# Nanobody mutants against a Corchorus TF-B3 domain protein

The target was a TF-B3 domain-containing protein from Corchorus, and the sequence used may represent just one domain of it. The site lay mostly on β-strands, together with nearby loops and the edge of a helix. The binder was a 123-residue nanobody (VHH).

Target sequence: MKLLFTKQLSKTDVEKRLAIPTSSLRAFNLNVDAYSVGFEAEDMKSGRIWQFQCTTRTKGFYSKPIISKGWVQFVKFKQLRVGDRVTFYKSNEHNEAQVPYKVEVERKLKLLGKLVWAKV

Starting nanobody: QVQLQESGGGLVQAGGSLRLSCAASERTSSFSAMGWFRQAPGREREFLAQIFIYSGNTYYAESVKDRTTISRDNAKNTVYLEMNNLNADDTGIYFCAATKEAGGYRESSYDYWGQGTQVTVSS

Predicted structure:
Amino acid sequence: MKLLFTKQLSKTDVEKRLAIPTSSLRAFNLNVDAYSVGFEAEDMKSGRIWQFQCTTRTKGFYSKPIISKGWVQFVKFKQLRVGDRVTFYKSNEHNEAQVPYKVEVERKLKLLGKLVWAKV
Amino acid sequence: QVQLQESGGGLVQAGGSLRLSCAASERTSSFSAMGWFRQAPGREREFLAQIFIYSGNTYYAESVKDRTTISRDNAKNTVYLEMNNLNADDTGIYFCAATKEAGGYRESSYDYWGQGTQVTVSS
Repeated sequence: MKLLFTKQLSKTDVEKRLAIPTSSLRAFNLNVDAYSVGFEAEDMKSGRIWQFQCTTRTKGFYSKPIISKGWVQFVKFKQLRVGDRVTFYKSNEHNEAQVPYKVEVERKLKLLGKLVWAKV
Repeated sequence: QVQLQESGGGLVQAGGSLRLSCAASERTSSFSAMGWFRQAPGREREFLAQIFIYSGNTYYAESVKDRTTISRDNAKNTVYLEMNNLNADDTGIYFCAATKEAGGYRESSYDYWGQGTQVTVSS
């Protein structure tokens, strides 16, 4: 699997949409005349497959890529919080039986006096 | 209440094809994913195919991907399964399934189920 990006969720990321790095756009094929593309990602914890949409918000040449459709539903289902760490991967496998993207979420917890990232 | 109704099952000769339909009691656009499973006698229900309603993307079980197609007709609130080159191992009850949340390869990912339609492959 290839890591696409990781980030800690902001308040806006929990409430509205996930802002993502512009460098991720190639992985979602948004650089090819599309303003939005739907994709599916497997939640690595549950094995459930979520439907998302990656969109560039443009009114001209400037774009700020986001994951919007499906994101708030995912946040609510997983009960994600501000500060949780989300990571997206692209699968190395390329057959039709496999979802091309995977998503993982981690939460910072205190365990025996230490801060650790736990998968959620 | 969501209801799913499969049709198109029956007796099929080996080497033949099937086309199953699943009519939903509400708009298919209200679901995030719909899929097909089957259960052979004495075996667990196995995943065959799913379609994500918004994107139109389709995903198949490796064992059947080369001869199977899932498709949809949103105007008819219907999802289809076509399978070619049938053999005796394809005999079983075929189920339509749907979810309003997230899909998956396991039956636990789907919240709504049809009653199933029998497909019997004769030699």

Residues are numbered sequentially along each chain, with no antibody numbering scheme. The starting nanobody met the target's Glu40 and Gln51 through CDR2, and the strand from Arg48 to Trp50 mainly through CDR3, where the binder's Gly103 formed a backbone-to-backbone hydrogen bond with the target's Ile49.

All structures and outcomes here were computed from models of the interface, and none was measured. Each mutant was built on and compared with the baseline, the best design up to that point. Headings name binder residues.

## Tyr59 to Ala

The binder's Tyr59, in CDR2, hydrogen-bonded to the target's Glu40 and rested against Glu40, Gln98, Val99 and Pro100. Cutting it back to Ala was a probable impairment, and a large one, so the baseline stood. The mutant could not be placed on the target with confidence. A methyl group can neither donate a hydrogen bond nor span the gap between strand and loop, which may explain the loss.

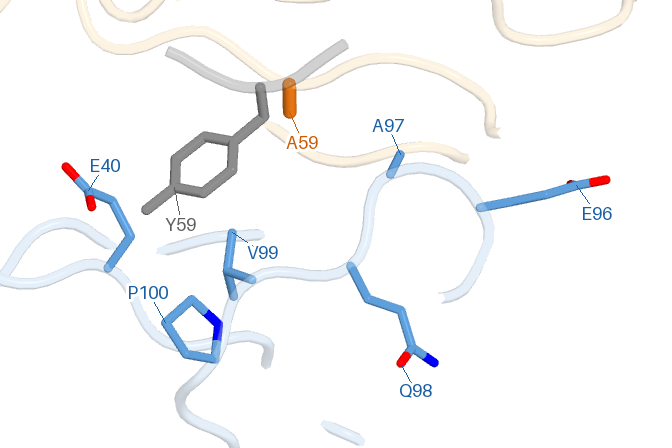
Tyr59 to Ala beside the target's Glu40 and Glu96 to Pro100, with the old side chain gray, the new one orange and target residues blue. Each close-up shows one of several predicted models, with close polar atoms joined by dashes; the text follows the consensus of the predictions, so the two can differ.

## Ser108 to Asp

Ser108, in CDR3, hydrogen-bonded through its backbone to the target's Arg48. Predicted affinity after the change to Asp was reduced, and the mutation was dropped.

The backbone bond survived, but no salt bridge to Arg48 appeared. Elsewhere, the binder's Arg106 gained bonds to the target backbone at Lys45 and Ser46, while CDR2 lost its Tyr54 contact with the target's Lys69 and its Ser55 bond to Glu40. The added charge seemingly found no partner to offset those losses.

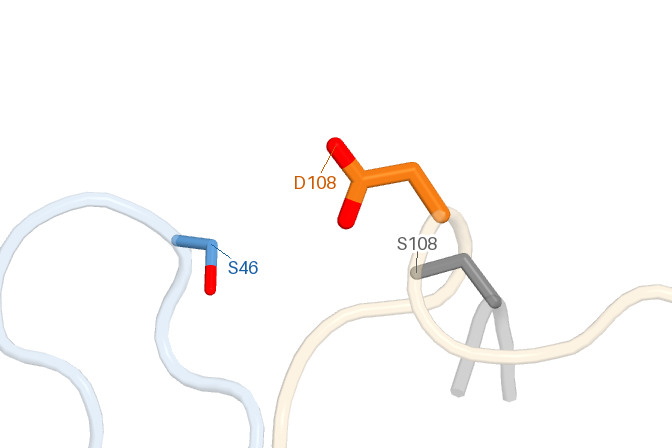
Ser108 to Asp, shown with the target's Ser46.

## Ala102 to Pro

Ala102, in CDR3, nestled against the target's Arg48 and Trp50. With Pro in its place, predicted binding fell, and the baseline was kept. Pro touched Trp50 but no longer Arg48. Its ring restricts the backbone and removes an amide hydrogen, which may have been awkward right beside Gly103 and its pairing with the target strand.

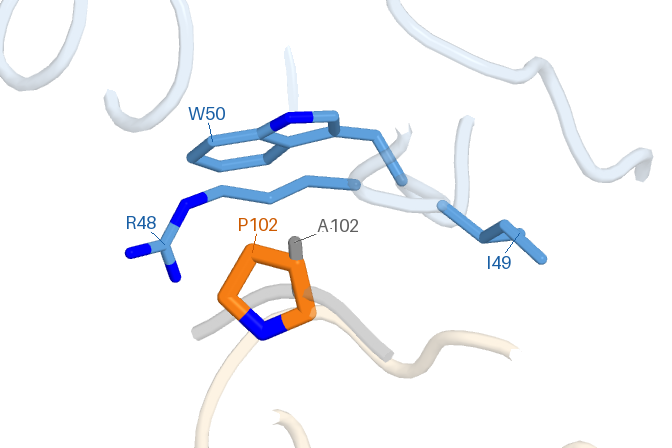
Ala102 to Pro, with the target's Arg48, Ile49 and Trp50.

## Tyr59 to Val

Val was tried next at Tyr59, the residue linking the target's Glu40 to its Gln98–Pro100 loop. Incorporating it was predicted to reduce affinity, so Tyr stayed.

Val made nonpolar contact with the target's Ile49 and Val99 but gave up Glu40, Gln98 and Pro100. The CDR2 links from Tyr54 to the target's Lys69 and from Ser55 to Glu40 also disappeared, though a few contacts formed elsewhere. A short hydrophobic group apparently did only part of the tyrosine's job.

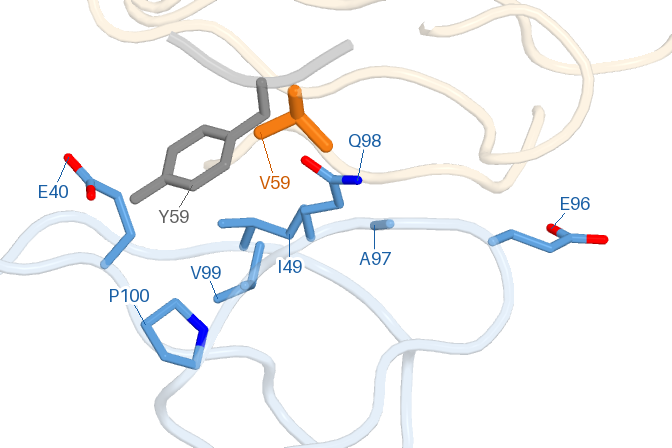
Tyr59 to Val, with the target's Glu40, Ile49 and Glu96 to Pro100.

## Glu101 to Gly

Glu101, in CDR3, only grazed the target's Arg48, Trp50, Gln73 and Phe77. The Gly variant was predicted to bind far worse and was discarded. It yielded no reliable bound structure, and such light contacts do not explain so large an effect. Glu may have helped shape CDR3 or complemented the positive charge of Arg48.

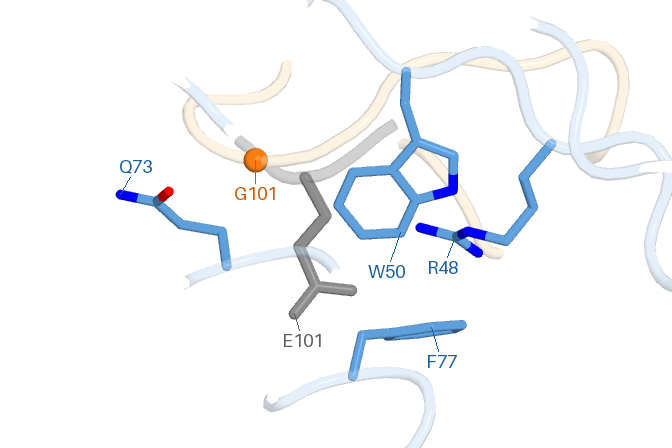
Glu101 to Gly, with the target's Arg48, Trp50, Gln73 and Phe77.

## Tyr59 to His

This mutant put a smaller aromatic ring, His, where Tyr59 bonded to the target's Glu40 and covered Gln98 to Pro100. It was a probable impairment, and the baseline did not change.

His kept the hydrogen bond to Glu40 but lost the close packing, and the Tyr54 and Ser55 links to the target's Lys69 and Glu40 went again. Taken with Ala and Val, this suggested that position 59 needed both a hydrogen-bond donor and a ring large enough to reach the loop.

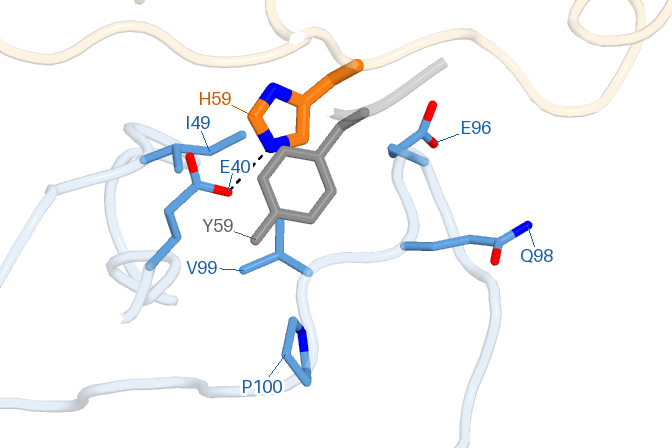
Tyr59 to His, with the target's Glu40, Ile49, Glu96 and Gln98 to Pro100.

## Gly104 to Leu

Gly104, in CDR3, lay in faint contact with the target's Gly47 and Ile49. Predicted affinity after the change to Leu was sharply reduced, and Gly was retained. No dependable binding mode emerged. There may have been no room for a side chain so near the target strand, or the loop may have needed backbone angles that only glycine adopts easily.

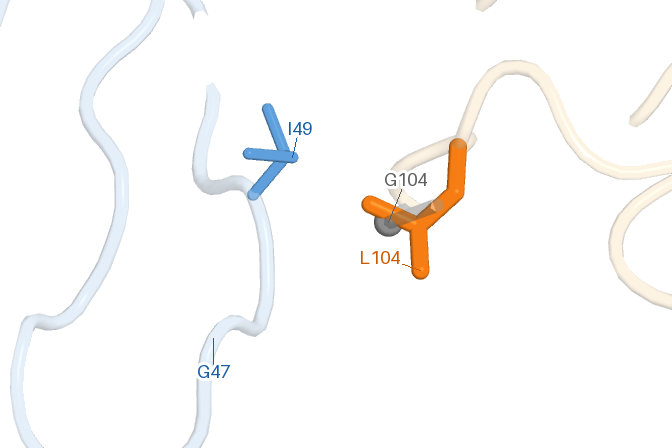
Gly104 to Leu, with the target's Gly47 and Ile49.

## Phe52 to Val

The ring of Phe52, in CDR2, lay across the target's Glu40, Ile49 and Gln51. With Val in place, predicted binding fell steeply, so the baseline held. The modelled complex was too uncertain to interpret. Val is also hydrophobic, but it was probably too short to cover a patch spread over two strands.

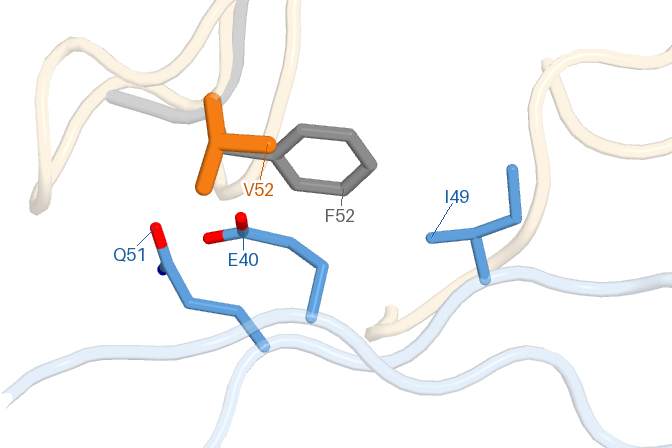
Phe52 to Val, with the variant laid onto the earlier design's pose beside the target's Glu40, Ile49 and Gln51.

## Tyr105 to Trp

Tyr105, in CDR3, leaned on the target's Ile49 and hydrogen-bonded to the backbone of Val99. Incorporating Trp was predicted to lower affinity, and it was not carried forward.

The indole instead touched the target's Ala97 and Glu42, forming a hydrogen bond to the latter. CDR2 once more lost its Tyr54 contact with Lys69 and its Ser55 bond to Glu40. The larger ring seems to have fitted poorly over Ile49, and its new partners did not compensate.

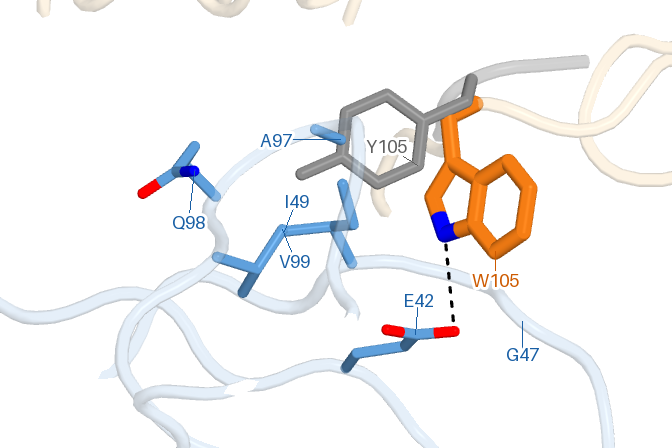
Tyr105 to Trp, with the target's Glu42, Gly47, Ile49 and Ala97 to Val99.

## Ser55 to Thr

Ser55, in CDR2, hydrogen-bonded to the target's Glu40 and, through its backbone, to Gln51. The Thr variant was predicted to bind the target better, and it became the baseline.

Thr preserved both bonds and added close contact with the target's Gly38 and Glu40. Next door, the binder's Tyr54 gained packing and a hydrogen bond with the target's Gln53. The extra methyl probably filled space left open by Gly38, which has no side chain, while the hydroxyl went on serving Glu40.

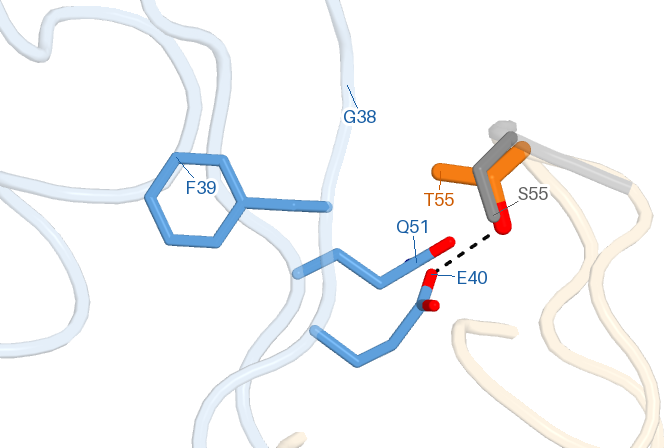
Ser55 to Thr, with the target's Gly38, Phe39, Glu40 and Gln51.

## Glu101 to Tyr

In the Thr55 baseline, Glu101 just brushed the target's Arg48, Trp50 and Phe77. Replacing it with Tyr was a probable impairment of large size, and Glu stayed.

Tyr settled against Phe77, and the backbone of the binder's Tyr60 gained a bond to the target's Gln98. However, the binder's Tyr105 lost the bonds it had been making to the target backbone at Ala97 and Val99. Since both Gly and Tyr fared badly, the acidic side chain itself may have mattered, although its contacts did not show how.

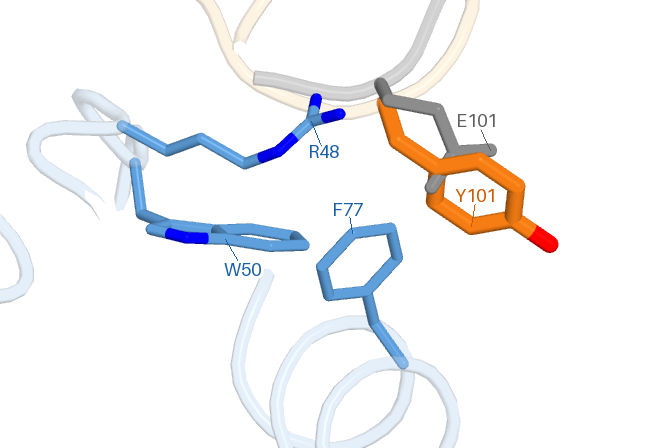
Glu101 to Tyr, with the target's Arg48, Trp50 and Phe77.

## Ala102 to Gly

Ala102 sat against the target's Arg48 and Trp50, and in this baseline its backbone also hydrogen-bonded to Arg48. Predicted affinity after the change to Gly was essentially unchanged, so the baseline kept Ala.

Gly made only glancing contact with Arg48, Ile49 and Trp50, but the backbone of the binder's Glu101 picked up a bond to Arg48. The methyl thus looked dispensable, suggesting that the trouble with Pro lay in its ring more than in lost packing.

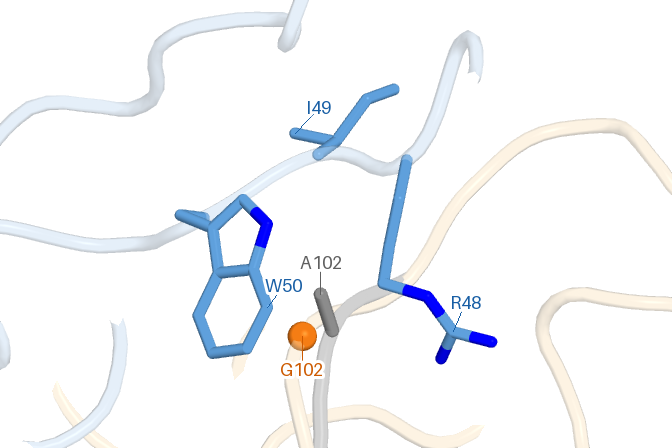
Ala102 to Gly, with the target's Arg48, Ile49 and Trp50.

## Arg106 to Asp

Arg106, in CDR3, hydrogen-bonded to the backbone of the target's Ser46. With Asp in place, predicted binding dropped a long way, and the mutation was set aside. No credible arrangement of the complex was found. Asp is much shorter and cannot donate a hydrogen bond to a backbone carbonyl, and reversing the charge may also have unsettled CDR3.

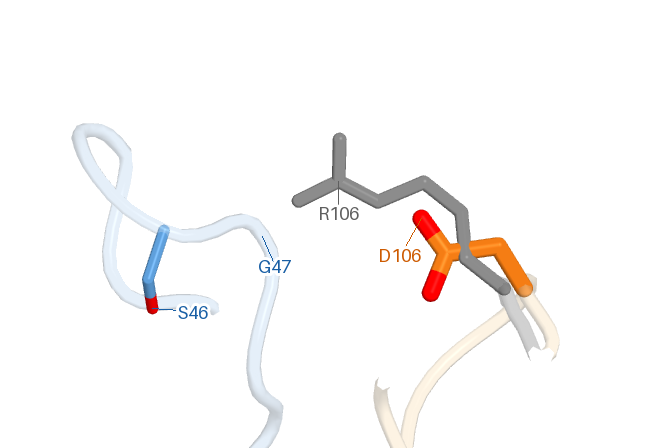
Arg106 to Asp, with the variant laid onto the earlier design's pose beside the target's Ser46 and Gly47.

## Ser109 to Phe

Ser109, in CDR3, scarcely reached the target's Arg48. Incorporating Phe was predicted to boost affinity, and this mutant, which also carried Thr55, became the baseline.

The ring lay against the target's Gly47 and Arg48. An aromatic face suits both exposed glycine backbone and the long, flat-ended side chain of arginine. That added surface apparently outweighed two lost hydrogen bonds, from the binder's Ala102 to Arg48 and from its Tyr105 to the target's Val99.

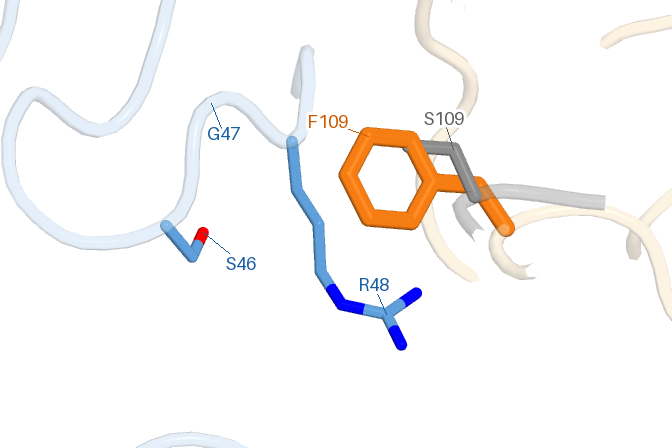
Ser109 to Phe, with the target's Ser46, Gly47 and Arg48.

## Tyr54 to Leu

Tyr54, in CDR2, contacted the target's Gln51, Gln53 and Lys69, with a hydrogen bond to Gln53 and a backbone bond to Gln51. The Leu variant was predicted to bind about as well, and the baseline kept Tyr.

Leu still pressed against Gln51 and Lys69, but both hydrogen bonds vanished, as did the backbone bond from the binder's Thr55 to Gln51. Covering the nonpolar stems of those target side chains seemed to be enough.

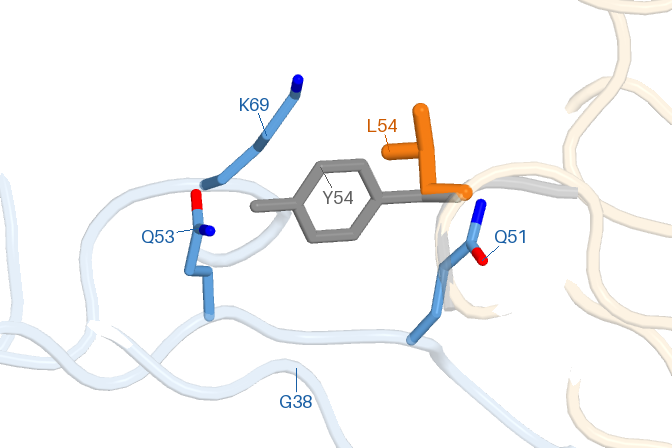
Tyr54 to Leu, with the target's Gly38, Gln51, Gln53 and Lys69.

## Tyr54 to Asn

Here small, polar Asn replaced Tyr54 and its contacts with the target's Gln51, Gln53 and Lys69. This was a probable impairment, and the baseline stood.

Asn hydrogen-bonded to Gln51 but lost the packing. The binder's Thr55 also lost its backbone bond to Gln51, but that had happened with Leu too, so the missing nonpolar bulk was the likelier cause.

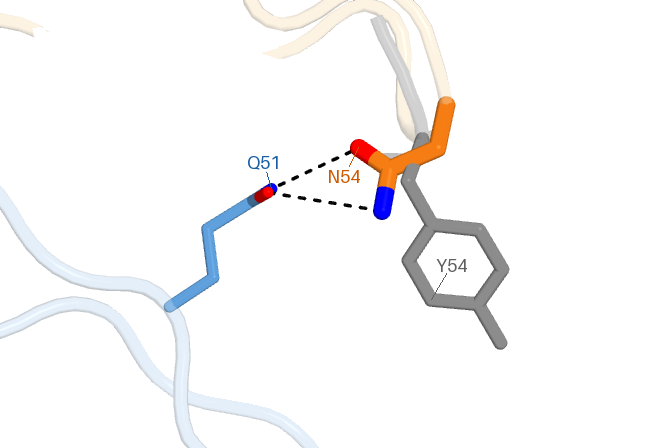
Tyr54 to Asn beside the target's Gln51, with the old binder laid onto the new pose.

## The final design

The best design carried two mutations, Ser55 to Thr and Ser109 to Phe. It was predicted to bind far better than the starting nanobody, and its interface was modelled with confidence.

Final nanobody: QVQLQESGGGLVQAGGSLRLSCAASERTSSFSAMGWFRQAPGREREFLAQIFIYTGNTYYAESVKDRTTISRDNAKNTVYLEMNNLNADDTGIYFCAATKEAGGYRESFYDYWGQGTQVTVSS

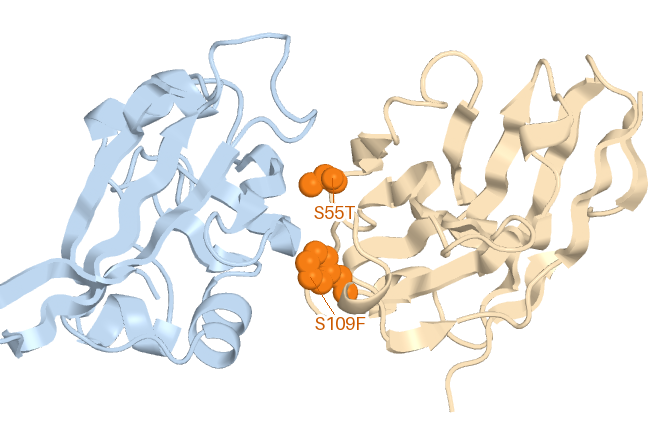
The whole final complex, with the target pale blue, the binder pale orange and the side chains that differ from the start as orange spheres.

## What this target wants from a binder

In CDR2, the predictions favored large aromatic residues: Phe52 over the target's Ile49 and Gln51, and Tyr59 bridging Glu40 and the Gln98–Pro100 loop. The target's Glu40 accepted hydrogen bonds from the binder's Thr55, Asn57 and Tyr59, with Thr preferred to Ser at position 55. Position 54 wanted nonpolar bulk against the target's Gln51 and Lys69, supplied about equally well by Tyr or Leu.

In CDR3, the predictions favored a small residue, Ala or Gly, at 102 and glycine at 104, flanking the backbone pairing of Gly103 with the target's Ile49. They also favored Tyr105 on Ile49 and Phe109 on the target's Gly47 and Arg48. Glu101 and Arg106 were best kept despite their sparse contacts.

The changes to avoid, by these predictions, were smaller side chains at 52 or 59, a short polar one at 54, Gly or Tyr at 101, Pro at 102, extra bulk at 104 or 105, and Asp at 106 or 108. Both predicted gains came from enlarging a serine so that it covered more of the target beside a glycine.